The binder covered a patch on gp17, a tail completion protein from Bacillaceae, made up of one face of a helix near the amino terminus, the loop after it, and the end of a second helix leading into a short strand. The binder was a nanobody of 124 residues, numbered here sequentially rather than by an antibody scheme. All structures and binding effects described were computed, and none was measured.

Target sequence: MKHIMTAIYQVIDNAHSYKTYQGRASQNGAFPYVVYKLFPVDPTESGRDDYTLEISCWDKGEGTSHGTVVEIAEQVRQSLLDFRLLDEHNLIVATRPSVGYVPDPDELIKRYDVTTTLLTYRR

Starting nanobody sequence: QVQLVESGGGLVQAGDSLRLACAASGIILYFYLTGWFRQAPGKEREYIARIGYMDRNIYYADSVKGRYTISRDNAKNTAYLQMNSLKPEDTANYYCAAGKFNKSGMREEDYQYWGQGTQVTVSS

Modelled complex:
Amino acid sequence: MKHIMTAIYQVIDNAHSYKTYQGRASQNGAFPYVVYKLFPVDPTESGRDDYTLEISCWDKGEGTSHGTVVEIAEQVRQSLLDFRLLDEHNLIVATRPSVGYVPDPDELIKRYDVTTTLLTYRR
Amino acid sequence: QVQLVESGGGLVQAGDSLRLACAASGIILYFYLTGWFRQAPGKEREYIARIGYMDRNIYYADSVKGRYTISRDNAKNTAYLQMNSLKPEDTANYYCAAGKFNKSGMREEDYQYWGQGTQVTVSS
Repeated sequence: MKHIMTAIYQVIDNAHSYKTYQGRASQNGAFPYVVYKLFPVDPTESGRDDYTLEISCWDKGEGTSHGTVVEIAEQVRQSLLDFRLLDEHNLIVATRPSVGYVPDPDELIKRYDVTTTLLTYRR
Repeated sequence: QVQLVESGGGLVQAGDSLRLACAASGIILYFYLTGWFRQAPGKEREYIARIGYMDRNIYYADSVKGRYTISRDNAKNTAYLQMNSLKPEDTANYYCAAGKFNKSGMREEDYQYWGQGTQVTVSS
């Protein structure tokens, strides 16, 4: 878990020019920013460890309607296309990511989510 | 703390081959744009080669194309520059750099992390 979190932070943070947070943004964090969360998926019969990766891209303000947050989400989506990480102990692959607009009661808040499943195979 | 450390430089003769290595710590090079630059005495630093995110999109400057090969060994978190058919004009301090993947990789400003360099001297 800890090693996959470190790798995923670098993947996401490298994809865009803004701040990347694990779990939640700091209260003083400036828009735009990206937050990611990993959730274990209950085991199936495969013995493979699966994780849902949810990545929320946030922006605020009238001057940047949806253009900036959409660009961030696209950059993050591209970083996950055909993603494959092979190290000494694990193979990690991502399923094809999906991107979706998430409406907010505050019309100034712009949010797009990028979602994938990380499939972790022990070697 | 991110560190890039070049090695493998030295004195060689024209026509020789040499392999430079760039060992990284604090980042996983596989996720970064990785480039090689060089600076000859009295000249500006020049772009040589770059390899992208997940080993994608490898490009070379015209001056070294066909003679140099960039690669990475992700298990060792190390990038390499294989230099063949070396000429005295290849004499320079060689630098490894890493940057965010969505850049062309041909300009110094595309890279956020730099090594201190390794000297290659090619005698005739």

At the outset, the binder's CDR1 lay along target Ala7, Gln10, Val11 and Asn14 and reached across to Phe83, Arg84 and Leu85. CDR2 met the target from Ser79 to Phe83, and CDR3 lay around target Asn14. Each variant was built on the best design so far, called the parent sequence, and compared with it.

## Positions 31 and 32

The predicted effect of leucine in place of Phe31 and phenylalanine in place of Tyr32, both in CDR1, was positive. Leu31 gave up contact with target Phe83 and Leu85 but still lay against Ala7 and Val11 and kept the backbone hydrogen bond to Asn14. Phe32 rested on target Asn14 as tyrosine had. The smaller leucine may have fitted the helix more easily, although neither change was isolated. Both were carried forward.

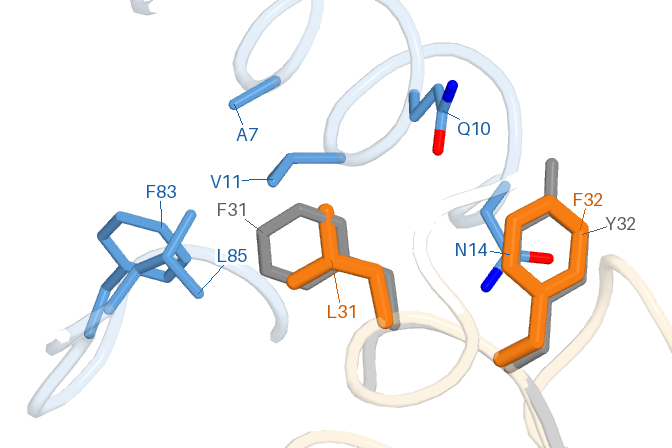
Leucine in place of Phe31 and phenylalanine in place of Tyr32 near target Ala7, Val11 and Asn14, with old side chains gray, new ones orange and target residues blue. Only one of the repeated predictions is pictured each time, with dashes for its possible hydrogen bonds; the text goes by what most predictions agree on, which may be fewer bonds.

## Positions 32, 102 and 103

With tyrosine in place of Phe32 and, in CDR3, histidine in place of Asn102 and arginine in place of Lys103, predicted binding was far better than that of the parent sequence. Asn102 had only grazed target Asn14. His102 formed a main-chain hydrogen bond with it, lay along Ala15, His16 and Ser17, and bonded to the His16 backbone. Tyr32 added contact with target Gln10, while position 103 still made no steady contact. Binder Tyr53 and Phe101 also gained contact with target Val11. Histidine's flat, polar ring plausibly suited the loop, but the gain belonged to the three changes together, and all were retained.

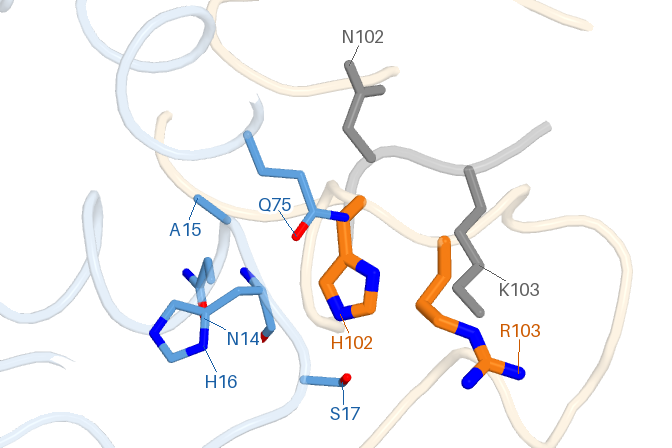
Histidine in place of Asn102 and arginine in place of Lys103, with target Asn14, Ala15, His16 and Ser17.

## Position 28

A variant with asparagine in place of Ile28, in CDR1, was predicted to fall behind the parent sequence and was set aside. The backbone bond to target Gln10 survived, but packing against Ala7, Gln10 and Leu85 disappeared. A polar amide was probably a poor cover for this largely nonpolar surface.

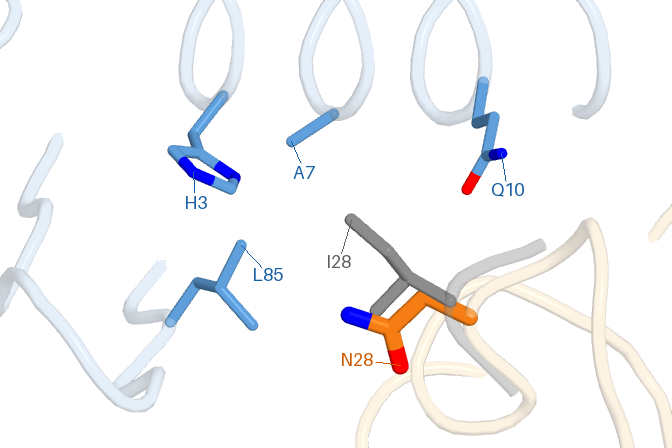
Asparagine in place of Ile28, near target Ala7, Gln10 and Leu85.

## Position 107

The computed effect of valine in place of Arg107, in CDR3, was negative, and the change was dropped. Neither residue touched the target steadily. Binder His102 nevertheless lost its bonds to target Asn14 and His16 while gaining one to Ser17, and binder Phe101 left Val11. An indirect effect on the shape of CDR3 was one possible cause.

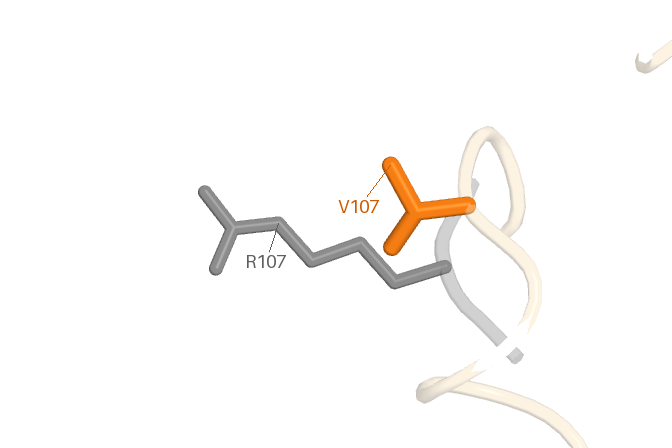
Valine in place of Arg107, with no target residue close enough to be drawn.

## Position 32

Modelled binding with valine in place of Tyr32 was worse than that of the parent sequence, which therefore stood. The short side chain only brushed target Gln10 and Asn14, where the ring had lain against both. Binder Leu31 also lost its bond to Asn14, and Lys100 its salt bridge with target Asp13, suggesting that the ring had helped to seat its neighbours.

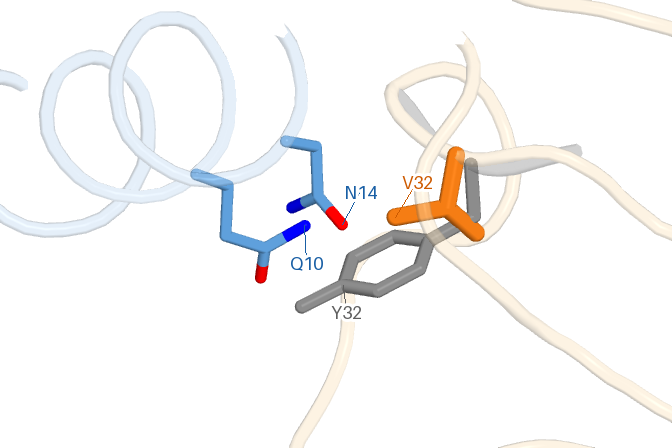
Valine in place of Tyr32, beside target Gln10 and Asn14.

## Positions 31 and 101

Isoleucine in place of both Leu31 and the CDR3 residue Phe101 was expected to leave the variant far behind the parent sequence. Ile31 exchanged target Ala7 for Gln10, and Ile101 kept Asn14 and Ala15 but lost Val11 and Ser79. Binder Arg56 also lost its bond to the backbone of target Leu81. Branching close to the backbone may have been awkward at either position. Neither change was kept.

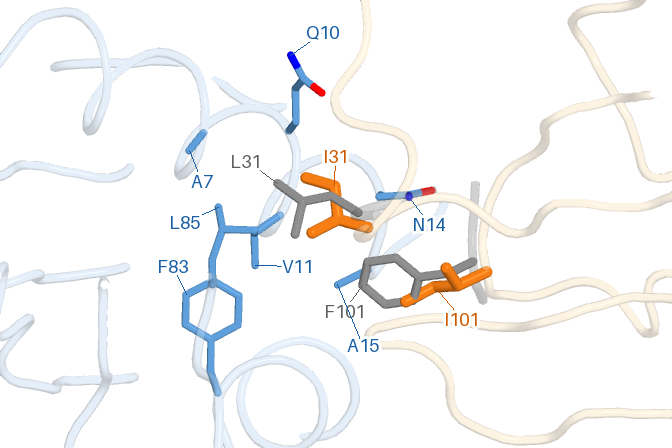
Isoleucine in place of Leu31 and Phe101, near target Ala7, Gln10, Val11, Asn14 and Ala15.

## Position 32 revisited

The predicted effect of tryptophan in place of Tyr32 was positive, and this variant became the parent sequence. Tyrosine had simply leaned on target Gln10 and Asn14, whereas tryptophan donated a hydrogen bond to Gln10 while still covering Asn14. Its indole offers both a broad face and an NH group, which probably suited these two amides.

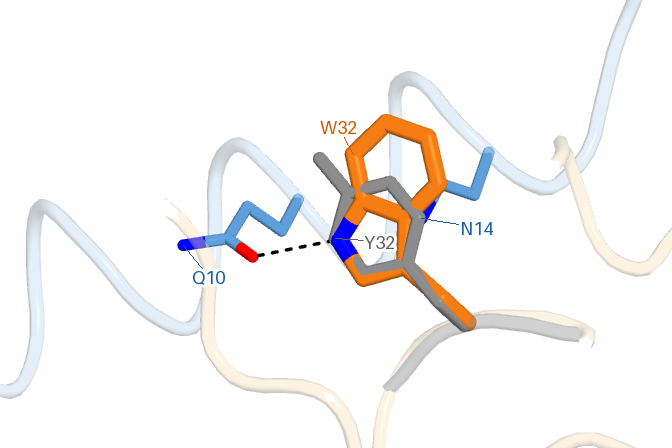
Tryptophan in place of Tyr32, beside target Gln10 and Asn14.

## Position 100

With threonine in place of Lys100, in CDR3, predicted binding was far worse than that of the parent sequence, and the change was discarded. Lysine had engaged target Asp13 through a salt bridge and a bond to its backbone. Threonine, short and uncharged, kept only the contact with Asn14. The binder shifted, and its Phe101 and His102 lost their main-chain pairing with Asn14, so the lysine appeared to anchor the loop.

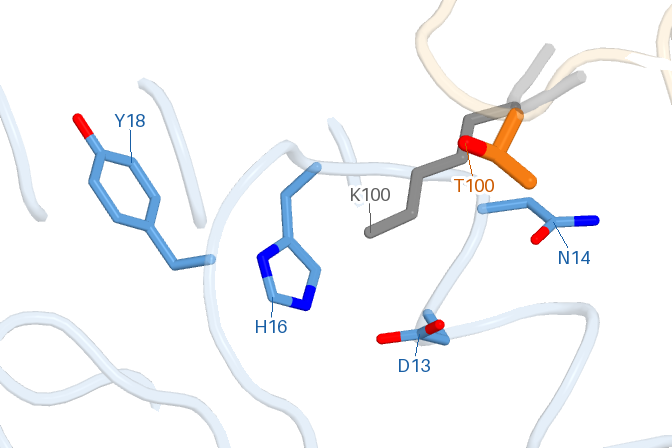
Threonine in place of Lys100, near target Asp13, Asn14 and His16.

## Positions 28, 53 and 101

A variant with leucine in place of Ile28, phenylalanine in place of Tyr53 in CDR2, and valine in place of Phe101 was predicted to trail the parent sequence by a wide margin. Leu28 reproduced the isoleucine contacts. Phe53 gained target Phe83 but, lacking a hydroxyl, lost the bond to the Ser79 backbone. Val101 touched only target Asn14, with which binder His102 no longer paired. The lost hydrogen bonds may have mattered most, and none of the changes went forward.

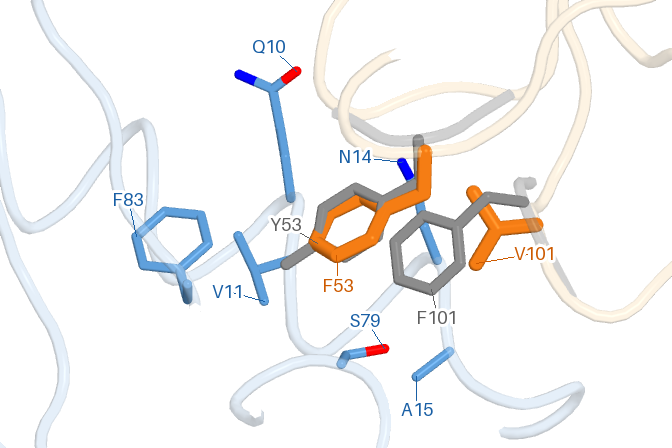
Valine in place of Phe101 and phenylalanine in place of Tyr53, near target Val11, Asn14, Ser79 and Phe83.

## Positions 30 and 101

The modelled effect of glutamine in place of Tyr30, in CDR1, and tryptophan in place of Phe101 was negative, so both were dropped. Gln30 lost the bond to the backbone of target Arg84 and scarcely reached Leu85. Trp101 kept the phenylalanine contacts except target Val11, while binder His102 lost its pairing with Asn14. Either change could have been responsible.

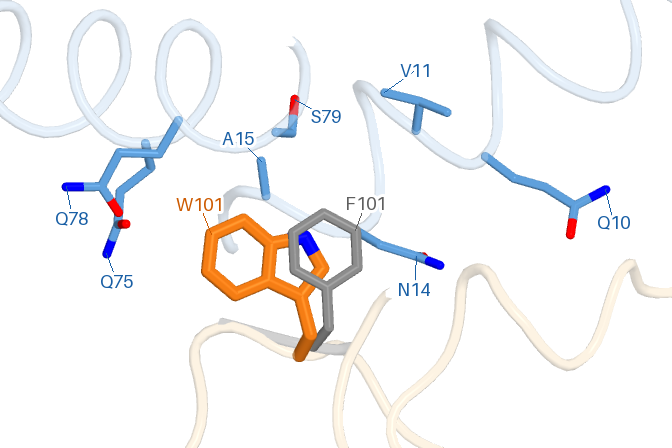
Tryptophan in place of Phe101, near target Val11, Asn14, Ala15 and Ser79.

## Positions 31 and 101 revisited

Computed binding with isoleucine in place of Leu31 and tryptophan in place of Phe101 was far worse than that of the parent sequence, which was retained. Ile31 added target Gln10 and Trp101 reached Gln78, but both lost their backbone bonds to Asn14. Binder His102 also lost its bonds to target Asn14 and His16. The added packing apparently did not compensate for these hydrogen bonds.

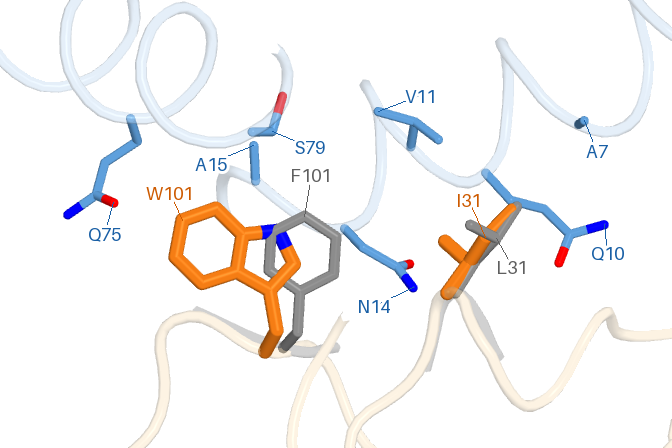
Tryptophan in place of Phe101 and isoleucine in place of Leu31, near target Gln10, Val11, Asn14 and Ser79.

## Position 101

Alanine in place of Phe101 was predicted to leave the variant about level with the parent sequence, which it did not replace. Contacts with target Val11, Ala15 and Ser79 vanished, but packing and main-chain pairing with Asn14 remained. The backbone at this position therefore seemed to matter more than the ring.

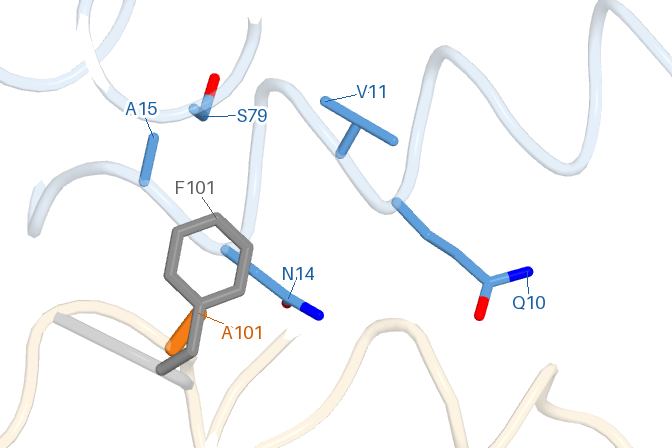
Alanine in place of Phe101, near target Val11, Asn14, Ala15 and Ser79.

## Position 101 revisited

The predicted effect of isoleucine in place of Phe101, made alone, was negative, and it was not adopted. Isoleucine lost target Val11 and Ser79, but alanine had lost these without evident cost. Here binder His102 also lost its pairing with target Asn14, hinting that the branched side chain disturbed the adjacent backbone.

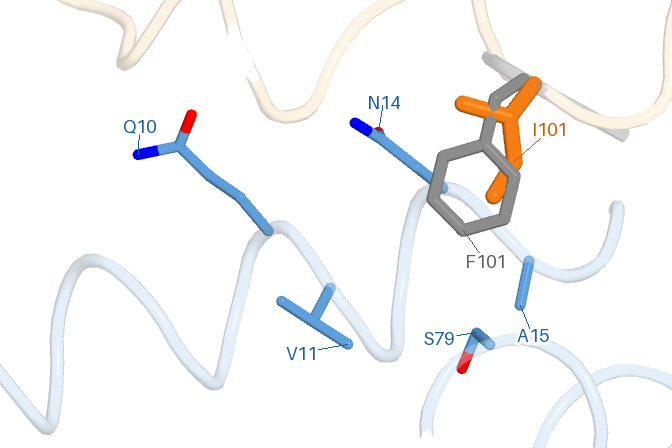
Isoleucine in place of Phe101, near target Val11, Asn14, Ala15 and Ser79.

## Positions 55, 101 and 106

With glycine in place of Asp55 in CDR2, glutamine in place of Phe101 and tyrosine in place of Met106 in CDR3, modelled binding was far worse than that of the parent sequence. Positions 55 and 106 made no steady contact before or after. Gln101 lost target Val11 and Ser79, and binder His102 again lost its pairing with Asn14. These contacts resembled those with isoleucine and did not explain the larger decline. The variant was set aside.

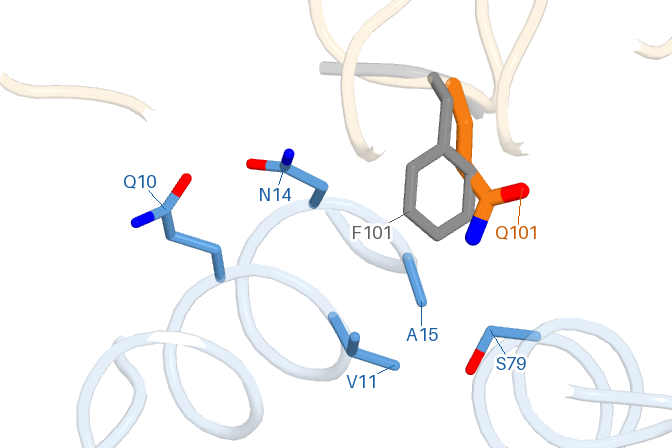
Glutamine in place of Phe101, near target Val11, Asn14, Ala15 and Ser79.

## Positions 53, 56 and 101

A variant with phenylalanine in place of Tyr53, isoleucine in place of Arg56 in CDR2, and tyrosine in place of Phe101 was expected to come out far behind the parent sequence and was not kept. Phe53 again traded the bond to target Ser79 for contact with Phe83, and Ile56 lost a marginal contact with Leu81 and Asp82. Tyr101 gained hydrogen bonds to target Ser79 and the Val11 backbone. The missing Tyr53 hydroxyl was a plausible cause, although its removal was never tested alone.

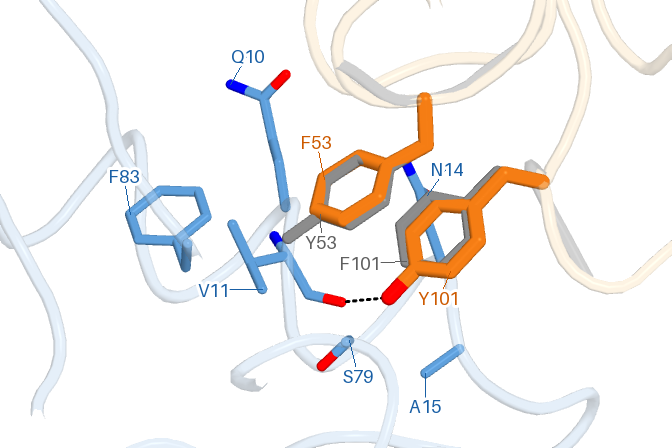
Tyrosine in place of Phe101 and phenylalanine in place of Tyr53, near target Val11, Asn14, Ser79 and Phe83.

## Position 30

The computed effect of aspartate in place of Tyr30 was negative, and the parent sequence stood. Tyrosine had bonded to the backbone of target Arg84 and rested on Leu85, whereas aspartate made no steady contact. It was probably too short and too polar for this strand.

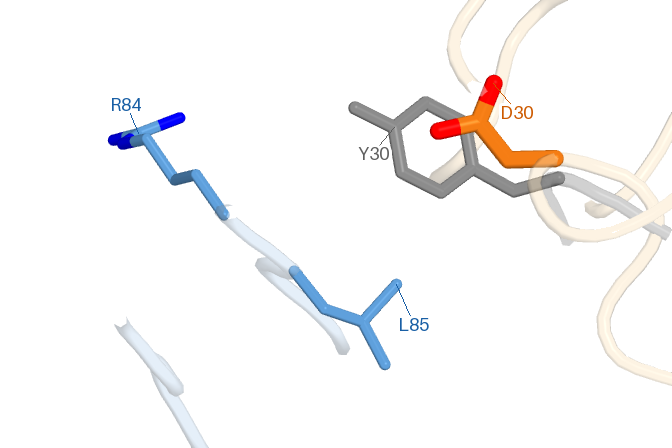
Aspartate in place of Tyr30, beside target Arg84 and Leu85.

## What the predictions favored

The best design differed from the start by Leu31, Trp32, His102 and Arg103. It was predicted to bind far better than the starting nanobody, and its interface was modelled with confidence.

Best sequence: QVQLVESGGGLVQAGDSLRLACAASGIILYLWLTGWFRQAPGKEREYIARIGYMDRNIYYADSVKGRYTISRDNAKNTAYLQMNSLKPEDTANYYCAAGKFHRSGMREEDYQYWGQGTQVTVSS

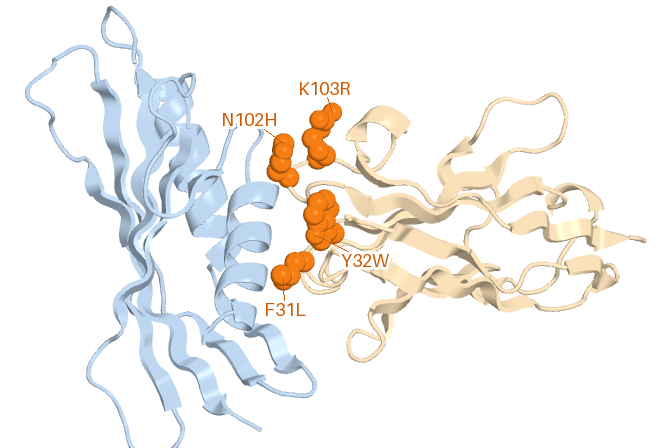
The whole final complex, with the target pale blue, the binder pale orange and side chains that differ from the start shown as orange spheres.

The predictions favored a binder centred on target Asn14, with backbone hydrogen bonds from binder positions 31, 101 and 102. Along the helix, they favored nonpolar side chains at 28 and 31 over target Ala7 and Val11, tryptophan at 32 for Gln10, and a long, positively charged residue at 100 for Asp13. The best design also placed histidine at 102 along the target loop, and tyrosines at 30 and 53 against the backbones of Arg84 and Ser79, although the evidence for 53 and 102 came only from combined changes.

The predictions disfavored short or polar replacements at binder positions 28, 30 and 100, valine at 32, and valine at 107 despite its distance from the target. At 101, phenylalanine and alanine served about equally, while isoleucine did worse. Additional contacts were generally not favored when they came at the expense of the existing hydrogen bonds to the target's backbone.